# A nanobody against a Haemophilus phage tail protein

A tyrosine in a loop near the end of the target chain is the landmark of this site, where two nanobody loops converge. The target is a phage tail protein from Haemophilus, possibly just one domain of it.

Target sequence: MKFHSAIRKEVLAFIAETVPNIKNFYNGIPNISNIESELPLICVHLDNAEVDPAAVGYQEWEADLNIGIFVPFDKSEEYLDEIASEVYEQLLTHQFNTILRKQAQRYEYDYDDDKVWVSSAISFRINYNFEAVNLYLRQLIEQGYTDV

Starting nanobody: QVQLVESGGGLVQAGGSLRLSCAASGRTSGVRAIGWFRQAPGKEREIVGAINLVTGDTYYADSVRGRVTISRDYAQNTVYLQMNSLKPEDTAVYYCAASSKAILFSLINGEVYAYWGQGTQVTVSS

Predicted complex (target, then binder):
Amino acid sequence: MKFHSAIRKEVLAFIAETVPNIKNFYNGIPNISNIESELPLICVHLDNAEVDPAAVGYQEWEADLNIGIFVPFDKSEEYLDEIASEVYEQLLTHQFNTILRKQAQRYEYDYDDDKVWVSSAISFRINYNFEAVNLYLRQLIEQGYTDV
Amino acid sequence: QVQLVESGGGLVQAGGSLRLSCAASGRTSGVRAIGWFRQAPGKEREIVGAINLVTGDTYYADSVRGRVTISRDYAQNTVYLQMNSLKPEDTAVYYCAASSKAILFSLINGEVYAYWGQGTQVTVSS
């Protein structure tokens, strides 16, 4: 859905500005034939989006906001942990225009069977609505942005 | 440590078109946005437009809206400014600039751009 892309873009832009030493950023899951040359990378993905059937007034949605962090396999786990801690600390305290509420949900580590990368994923359960996302998009258009 | 080189400037008749190029080299991995600016003689440098390299979103100043398009070539690490329906008041030196900032509301501010090209002259005759 269009407002999911707006949420992912706002989160991704914030991470790109606040977290140093990341080579590439992906809106969604990257589909790269040679991921090793793209590392370290961060992706933002939304999953398990649900509407609250008991909501009164404006329709409210929930989803999993996943921040995937991928680093070269030959780097230390400490290198991965330093990046993950910076991402987590920046996200924990920041109020996004497109997100009503966010709550830390899960941390996961994943190790590439082919020994190209090691990764972690930080997951937040987020609440959002169409009107808040539209307000953000209107503000960008009023500033002069196009194709938002 | 980032070098930017503009090209494609020149003399054009009013109503004509030009495409400017901004080629980036050096340590480009931290570049998050490219802005296009212009400065006419006796005037302050002003933003023409910008592209967010993280999100793909573009900005255009009101004075050029509908007449310019910013695009990029990932393979050549180059950003383009396509200008159409050129007017004599578009005569200026055009600069590309690079920023490490990625938040959209900040990219209209020239102060966030740390690296600047040498500029390319655009002259629009009546």

All structures and changes in binding here come from computation, not experiment. Numbering is sequential along each chain, without an antibody scheme. Each design is made from, and compared with, the best so far, called the working design. Mutations are always in the nanobody.

## CDR3 at the interface

What does L to Y at position 107, in CDR3, do?

Result: The predicted effect is strongly negative. Nanobody L107 only grazes the landmark tyrosine, target Y145, yet the mutant cannot be placed reliably on the target. The leucine may help shape its loop in a way a bulky ring cannot.

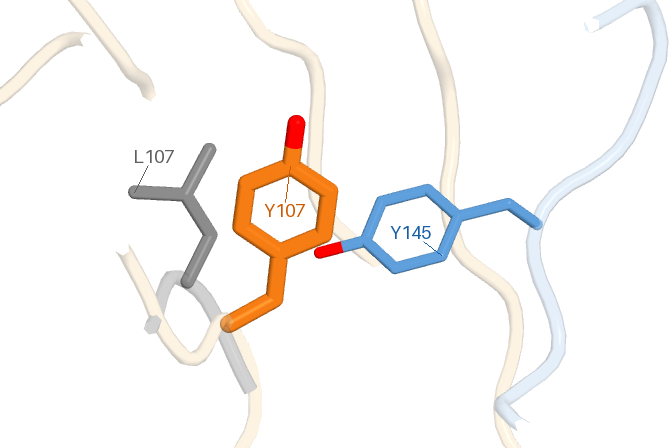
L to Y at 107 near target Y145, overlaid on the earlier pose, with the old side chain gray, the new one orange and target residues blue. Dashes in these pictures mark polar contacts in a single prediction; a bond that most other predictions lack is treated as absent in the text.

What happens with K to R at position 101 and A to G at position 114, both in CDR3?

Result: The predicted effect is positive, and this becomes the working design. Arginine keeps the lysine's packing and salt bridge with target E17, while position 114 makes no lasting target contact either way. Nanobody D57 gains contact with target Y145. Neither mutation can be credited alone.

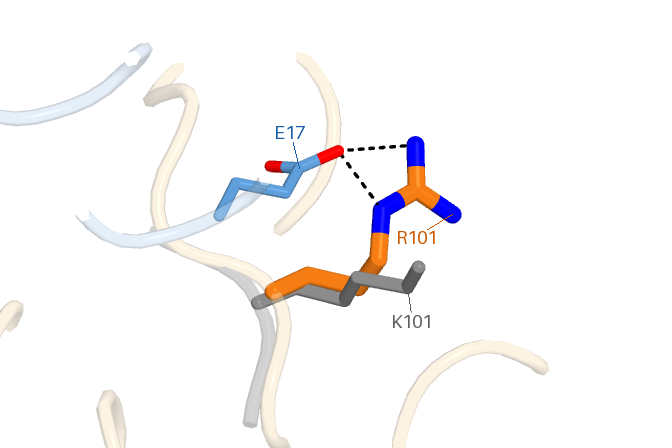
K to R at 101, with target E17.

How does S to E at position 106, in CDR3, fare?

Result: Here the predicted effect is positive, so E106 joins the working design. The serine had no stable target contact. The glutamate sits near the similarly charged target E17, and nanobody R101 loses its salt bridge to that residue. Both changes would normally be unfavorable, so the contacts do not explain the gain.

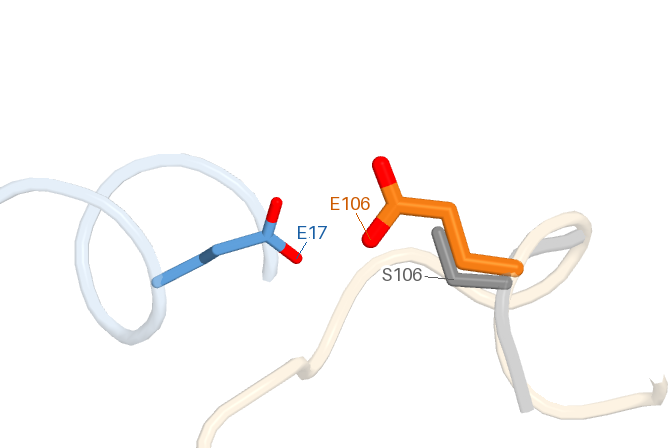
S to E at 106, with target E17.

## Around the target's first helix

What follows from S to D at position 29, in CDR1, with N to S at position 52, in CDR2?

Result: The predicted effect is neutral, and neither is kept. Serine and aspartate at 29 both just brush target I22, and position 52 stays out of regular contact. Nanobody A102 gains packing against target A16 and E17, without evident benefit.

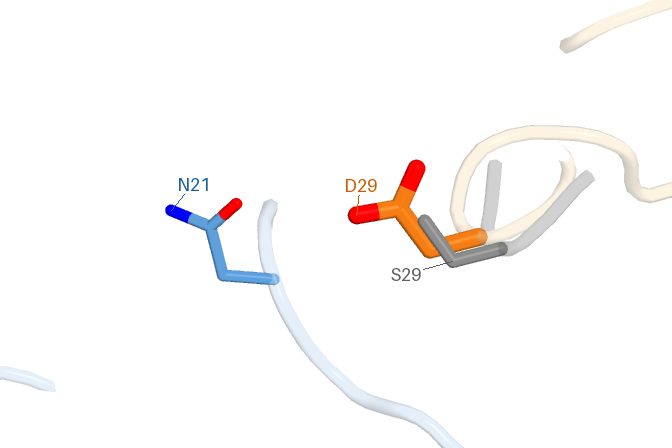
S to D at 29, with target N21.

What about R to G at position 32, in CDR1, with E to P at position 106?

Result: The pair has a strongly negative predicted effect. Nanobody R32 hydrogen-bonds to the backbone of target A16 and I22 and lies against target F25, while E106 sits near target E17. The mutant has no dependable placement. Glycine removes the side chain making those bonds, and proline could distort CDR3, so either may be responsible.

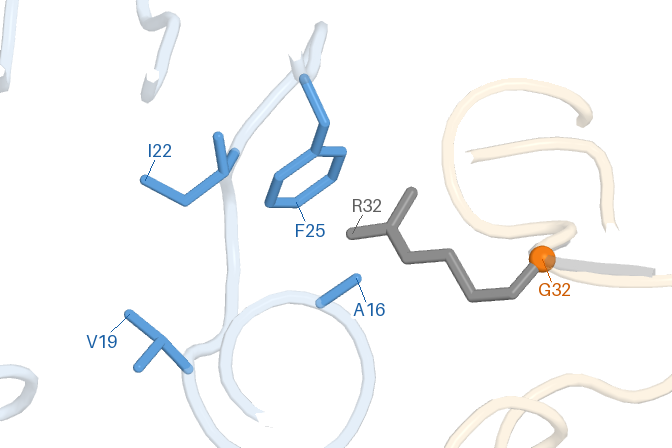
R to G at 32, overlaid on the earlier pose, with target A16, V19, I22 and F25.

What comes of T to L at position 55, in CDR2, with R to K at position 101?

Result: Together their predicted effect is neutral, so the working design stands. Leucine extends the threonine's contact with target K9 to target L12 and A13, and lysine restores the salt bridge to target E17. Extra contacts need not mean better predicted binding, though the mutations could be offsetting each other.

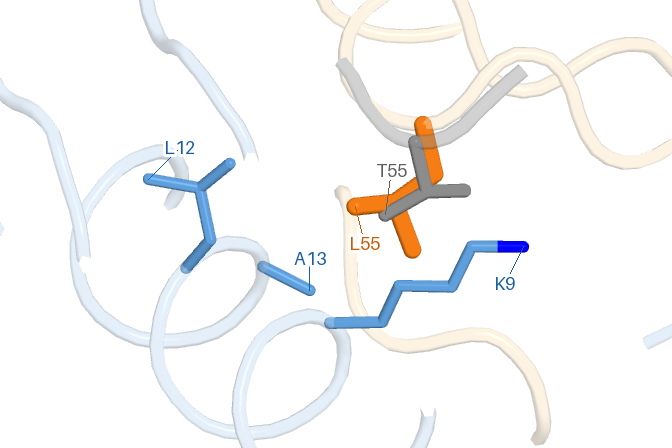
T to L at 55, with target K9, L12 and A13.

How do R to S at position 101 and L to Y at position 104, both in CDR3, perform?

Result: Their predicted effect is strongly negative. Serine trades the arginine's packing against target E17 for a hydrogen bond. Tyrosine keeps the leucine's contacts with target L140 and Y145, including the backbone hydrogen bond. However, nanobody I103 loses its contact with target F14 and its backbone bond to target E17, and D57 shifts from target Y145 to V148. Either mutation could be displacing CDR3.

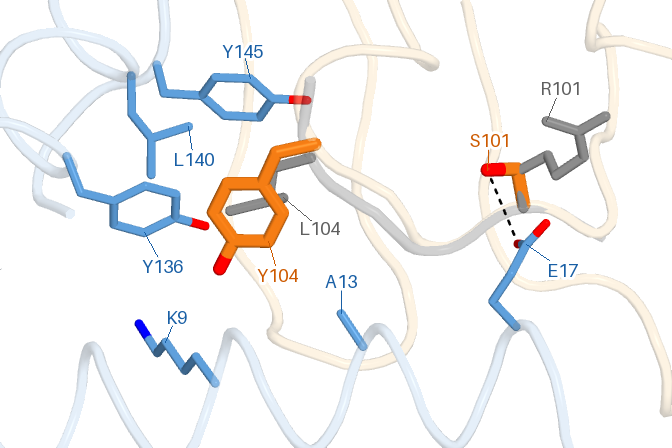
L to Y at 104 and R to S at 101, with target K9, A13, E17, Y136, L140 and Y145.

What does V to L at position 54, in CDR2, change?

Result: A strongly negative effect is predicted. The valine nestles against target L12, A16 and F25, but leucine yields no trustworthy complex. Both are hydrophobic, which suggests that this patch is sensitive to size and shape.

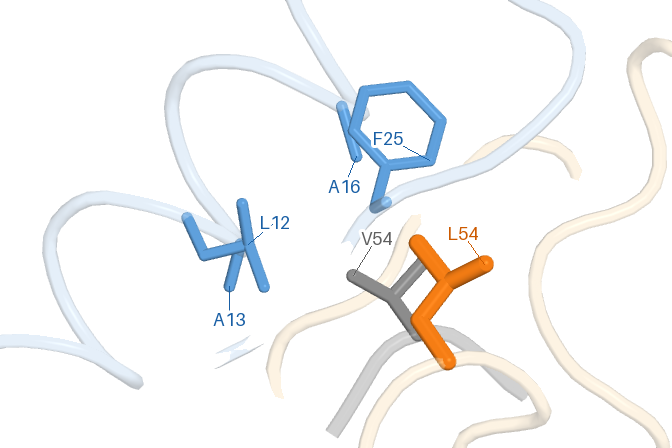
V to L at 54, overlaid on the earlier pose, with target L12, A13, A16 and F25.

## Along the target's terminal loop

How does T to F at position 58, in CDR2, turn out?

Result: The predicted effect is strongly negative. Threonine hydrogen-bonds to target T146 through both backbone and side chain. Phenylalanine keeps only the backbone bond and leans against target D147. Nanobody R32, D57 and Y60 lose contacts with target A16, Y145 and T146, respectively. A restored salt bridge at nanobody R101 and contact between nanobody I108 and target Y145 apparently do not compensate.

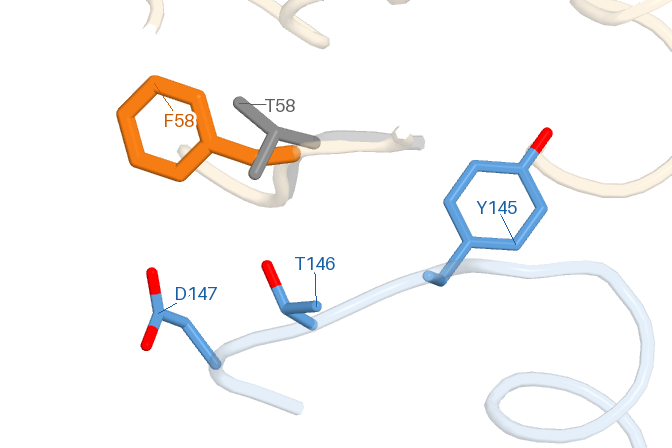
T to F at 58, with target Y145, T146 and D147.

And T to D at position 58?

Result: For aspartate the predicted effect is negative, though less so than for phenylalanine. The hydrogen bonds to target T146 survive, so lost contacts do not account for it. Placing a negative charge near target D147 may be the cost.

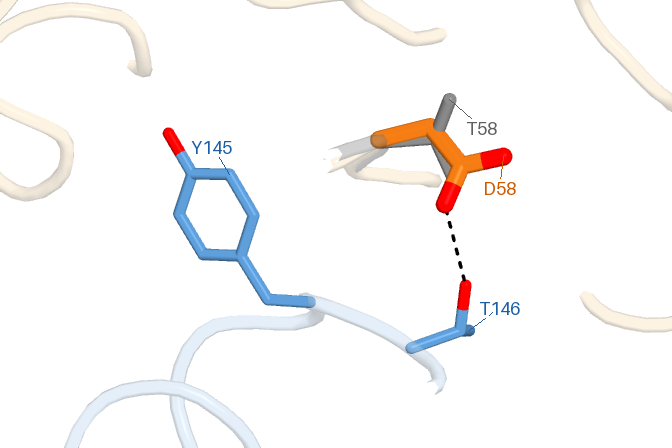
T to D at 58, with target Y145 and T146.

What happens with L to K at position 104?

Result: This mutation's predicted effect is strongly negative. The leucine rests against target L140 and Y145, and with lysine the nanobody's position becomes uncertain. A charged side chain probably suits this hydrophobic surface poorly.

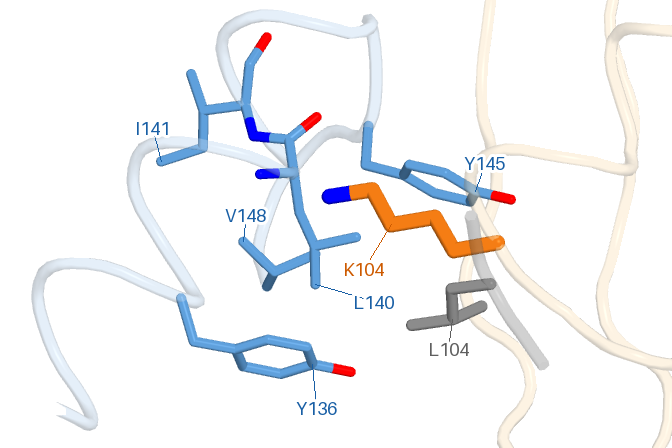
L to K at 104, overlaid on the earlier pose, with target Y136, L140, I141, Y145 and V148.

What does L to M at position 107 bring?

Result: The predicted effect is strongly negative. Methionine makes fuller contact with target Y145 than leucine does. Nanobody R101 regains its salt bridge, A102 adds packing against target A16 and E17, and E106 no longer sits near target E17, although D57 loses contact with target Y145. These mostly attractive changes leave the result unexplained. As with tyrosine, leucine's own shape may be what is missed.

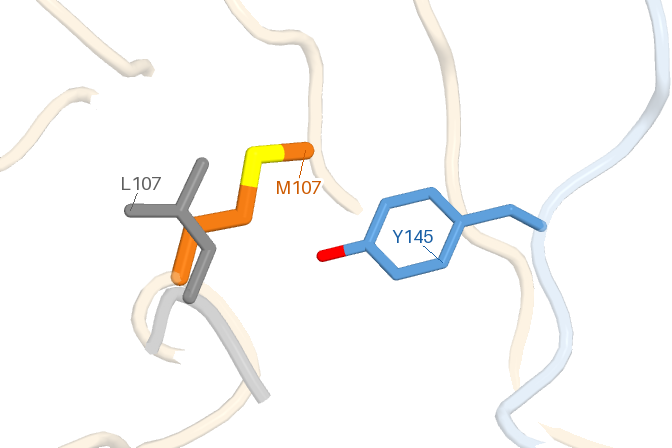
L to M at 107, with target Y145.

How about D to N at position 57, in CDR2?

Result: Asparagine has a strongly negative predicted effect. The aspartate forms a salt bridge with target K9 and touches target Y145, whereas the mutant settles into no convincing arrangement. The side chains are similar in size, so the lost charge is the likely cause.

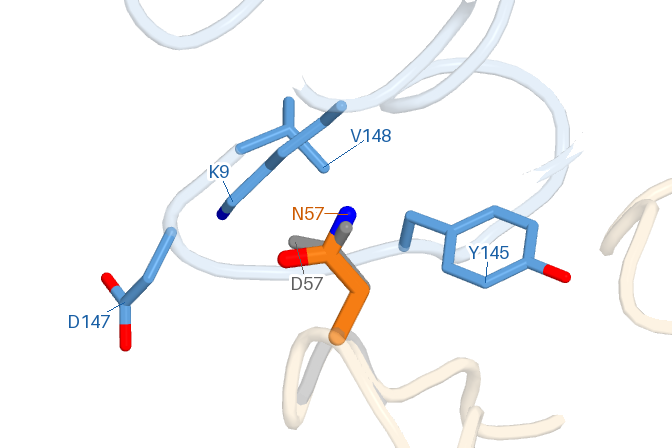
D to N at 57, overlaid on the earlier pose, with target K9, Y145, D147 and V148.

## The hydrophobic patch and the interface rim

What does V to F at position 54 do?

Result: The predicted effect is strongly negative. As with leucine, the valine's fit against target L12, A16 and F25 gives way to an unreliable model of the complex. The ring is probably too large for the space.

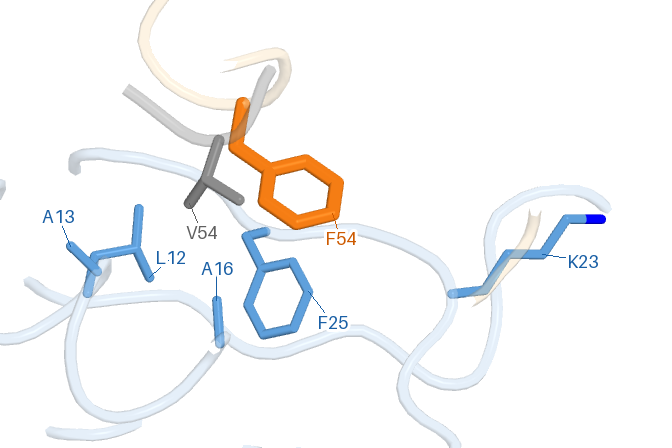
V to F at 54, overlaid on the earlier pose, with target L12, A13, A16, K23 and F25.

What follows from S to D at position 29 with S to T at position 99, in CDR3?

Result: The predicted effect is positive, and both enter the working design. Position 29 still only skims target I22, and position 99 has no persistent target contact before or after, so the interface offers no explanation. D29 appeared earlier in a neutral pair, but neither mutation is tested alone.

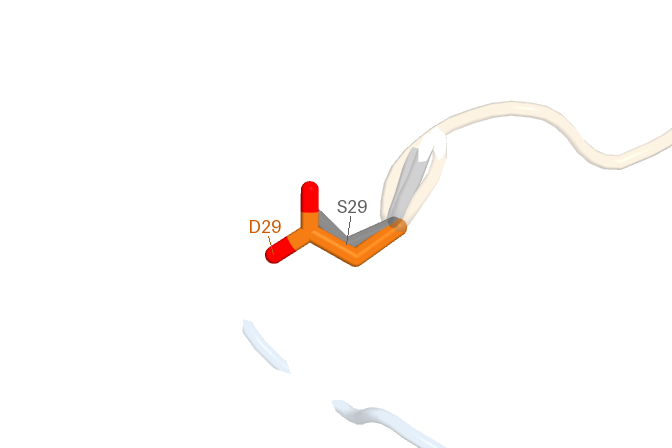
S to D at 29, with no target residue close enough to draw.

How do V to A at position 54 and T to Y at position 58 fare?

Result: For this pair the predicted effect is strongly negative. Alanine still reaches target F25 but loses target L12 and A16. Tyrosine gives up the threonine's hydrogen bonds to target T146 and only brushes target Y145 and T146. Nanobody Y60 also loses its packing against target T146, while T55 and A102 gain contact with target A13 and A16, respectively. Either an underfilled patch or a disturbed backbone pairing could be responsible.

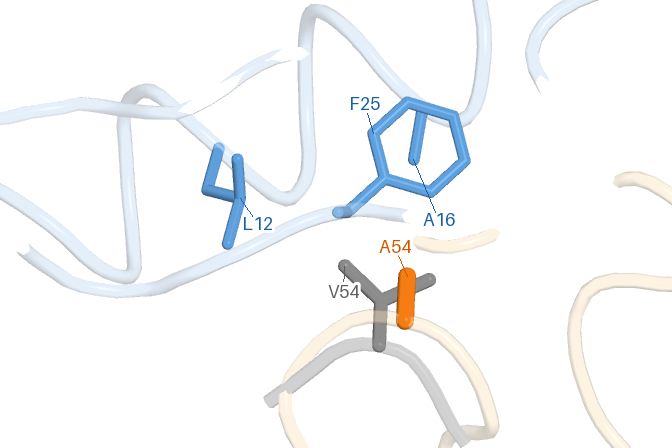
V to A at 54, with target L12, A16 and F25.

## What this target wants

The best design carries D29, T99, R101, E106 and G114. Their combined predicted effect relative to the start is strongly positive, and the interface is modelled with confidence.

Final nanobody: QVQLVESGGGLVQAGGSLRLSCAASGRTDGVRAIGWFRQAPGKEREIVGAINLVTGDTYYADSVRGRVTISRDYAQNTVYLQMNSLKPEDTAVYYCAATSRAILFELINGEVYGYWGQGTQVTVSS

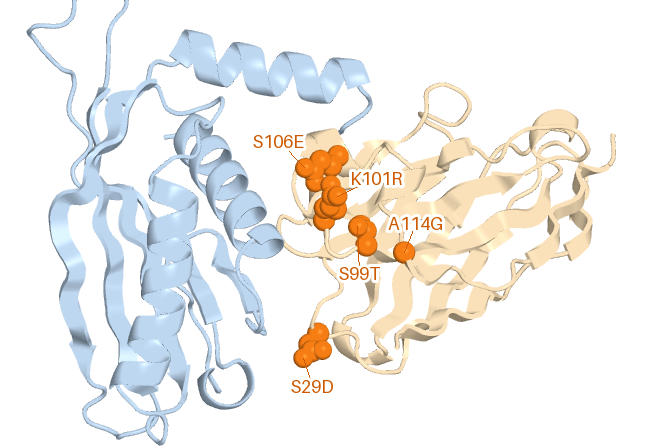
The final complex, with the target pale blue, the nanobody pale orange and side chains that differ from the start as orange spheres.

In CDR2, the predictions favor a compact valine at 54 against target L12, A16 and F25, a negative charge at 57 opposite target K9, and a small, uncharged hydrogen-bonding residue at 58 beside target T146. Nanobody Y59 and Y60 extend the contact along that target loop, and R32 in CDR1 reaches the target backbone at A16 and I22.

In CDR3, they favor leucine at 104, against target L140 and Y145, and leucine at 107. The unvaried nanobody A102 and I103 hold target E17 through backbone hydrogen bonds, while F105 covers target Y136, Q139, L140 and Q143. Arginine and lysine both appear workable at 101, and glutamate is favored at 106 despite the nearby negative charge.

The predictions argue against larger residues at 54, a ring or negative charge at 58, removing the charge at 57, lysine at 104, and tyrosine or methionine at 107. The predicted gains come from outside the hydrophobic core of the interface, with its main contacts preserved.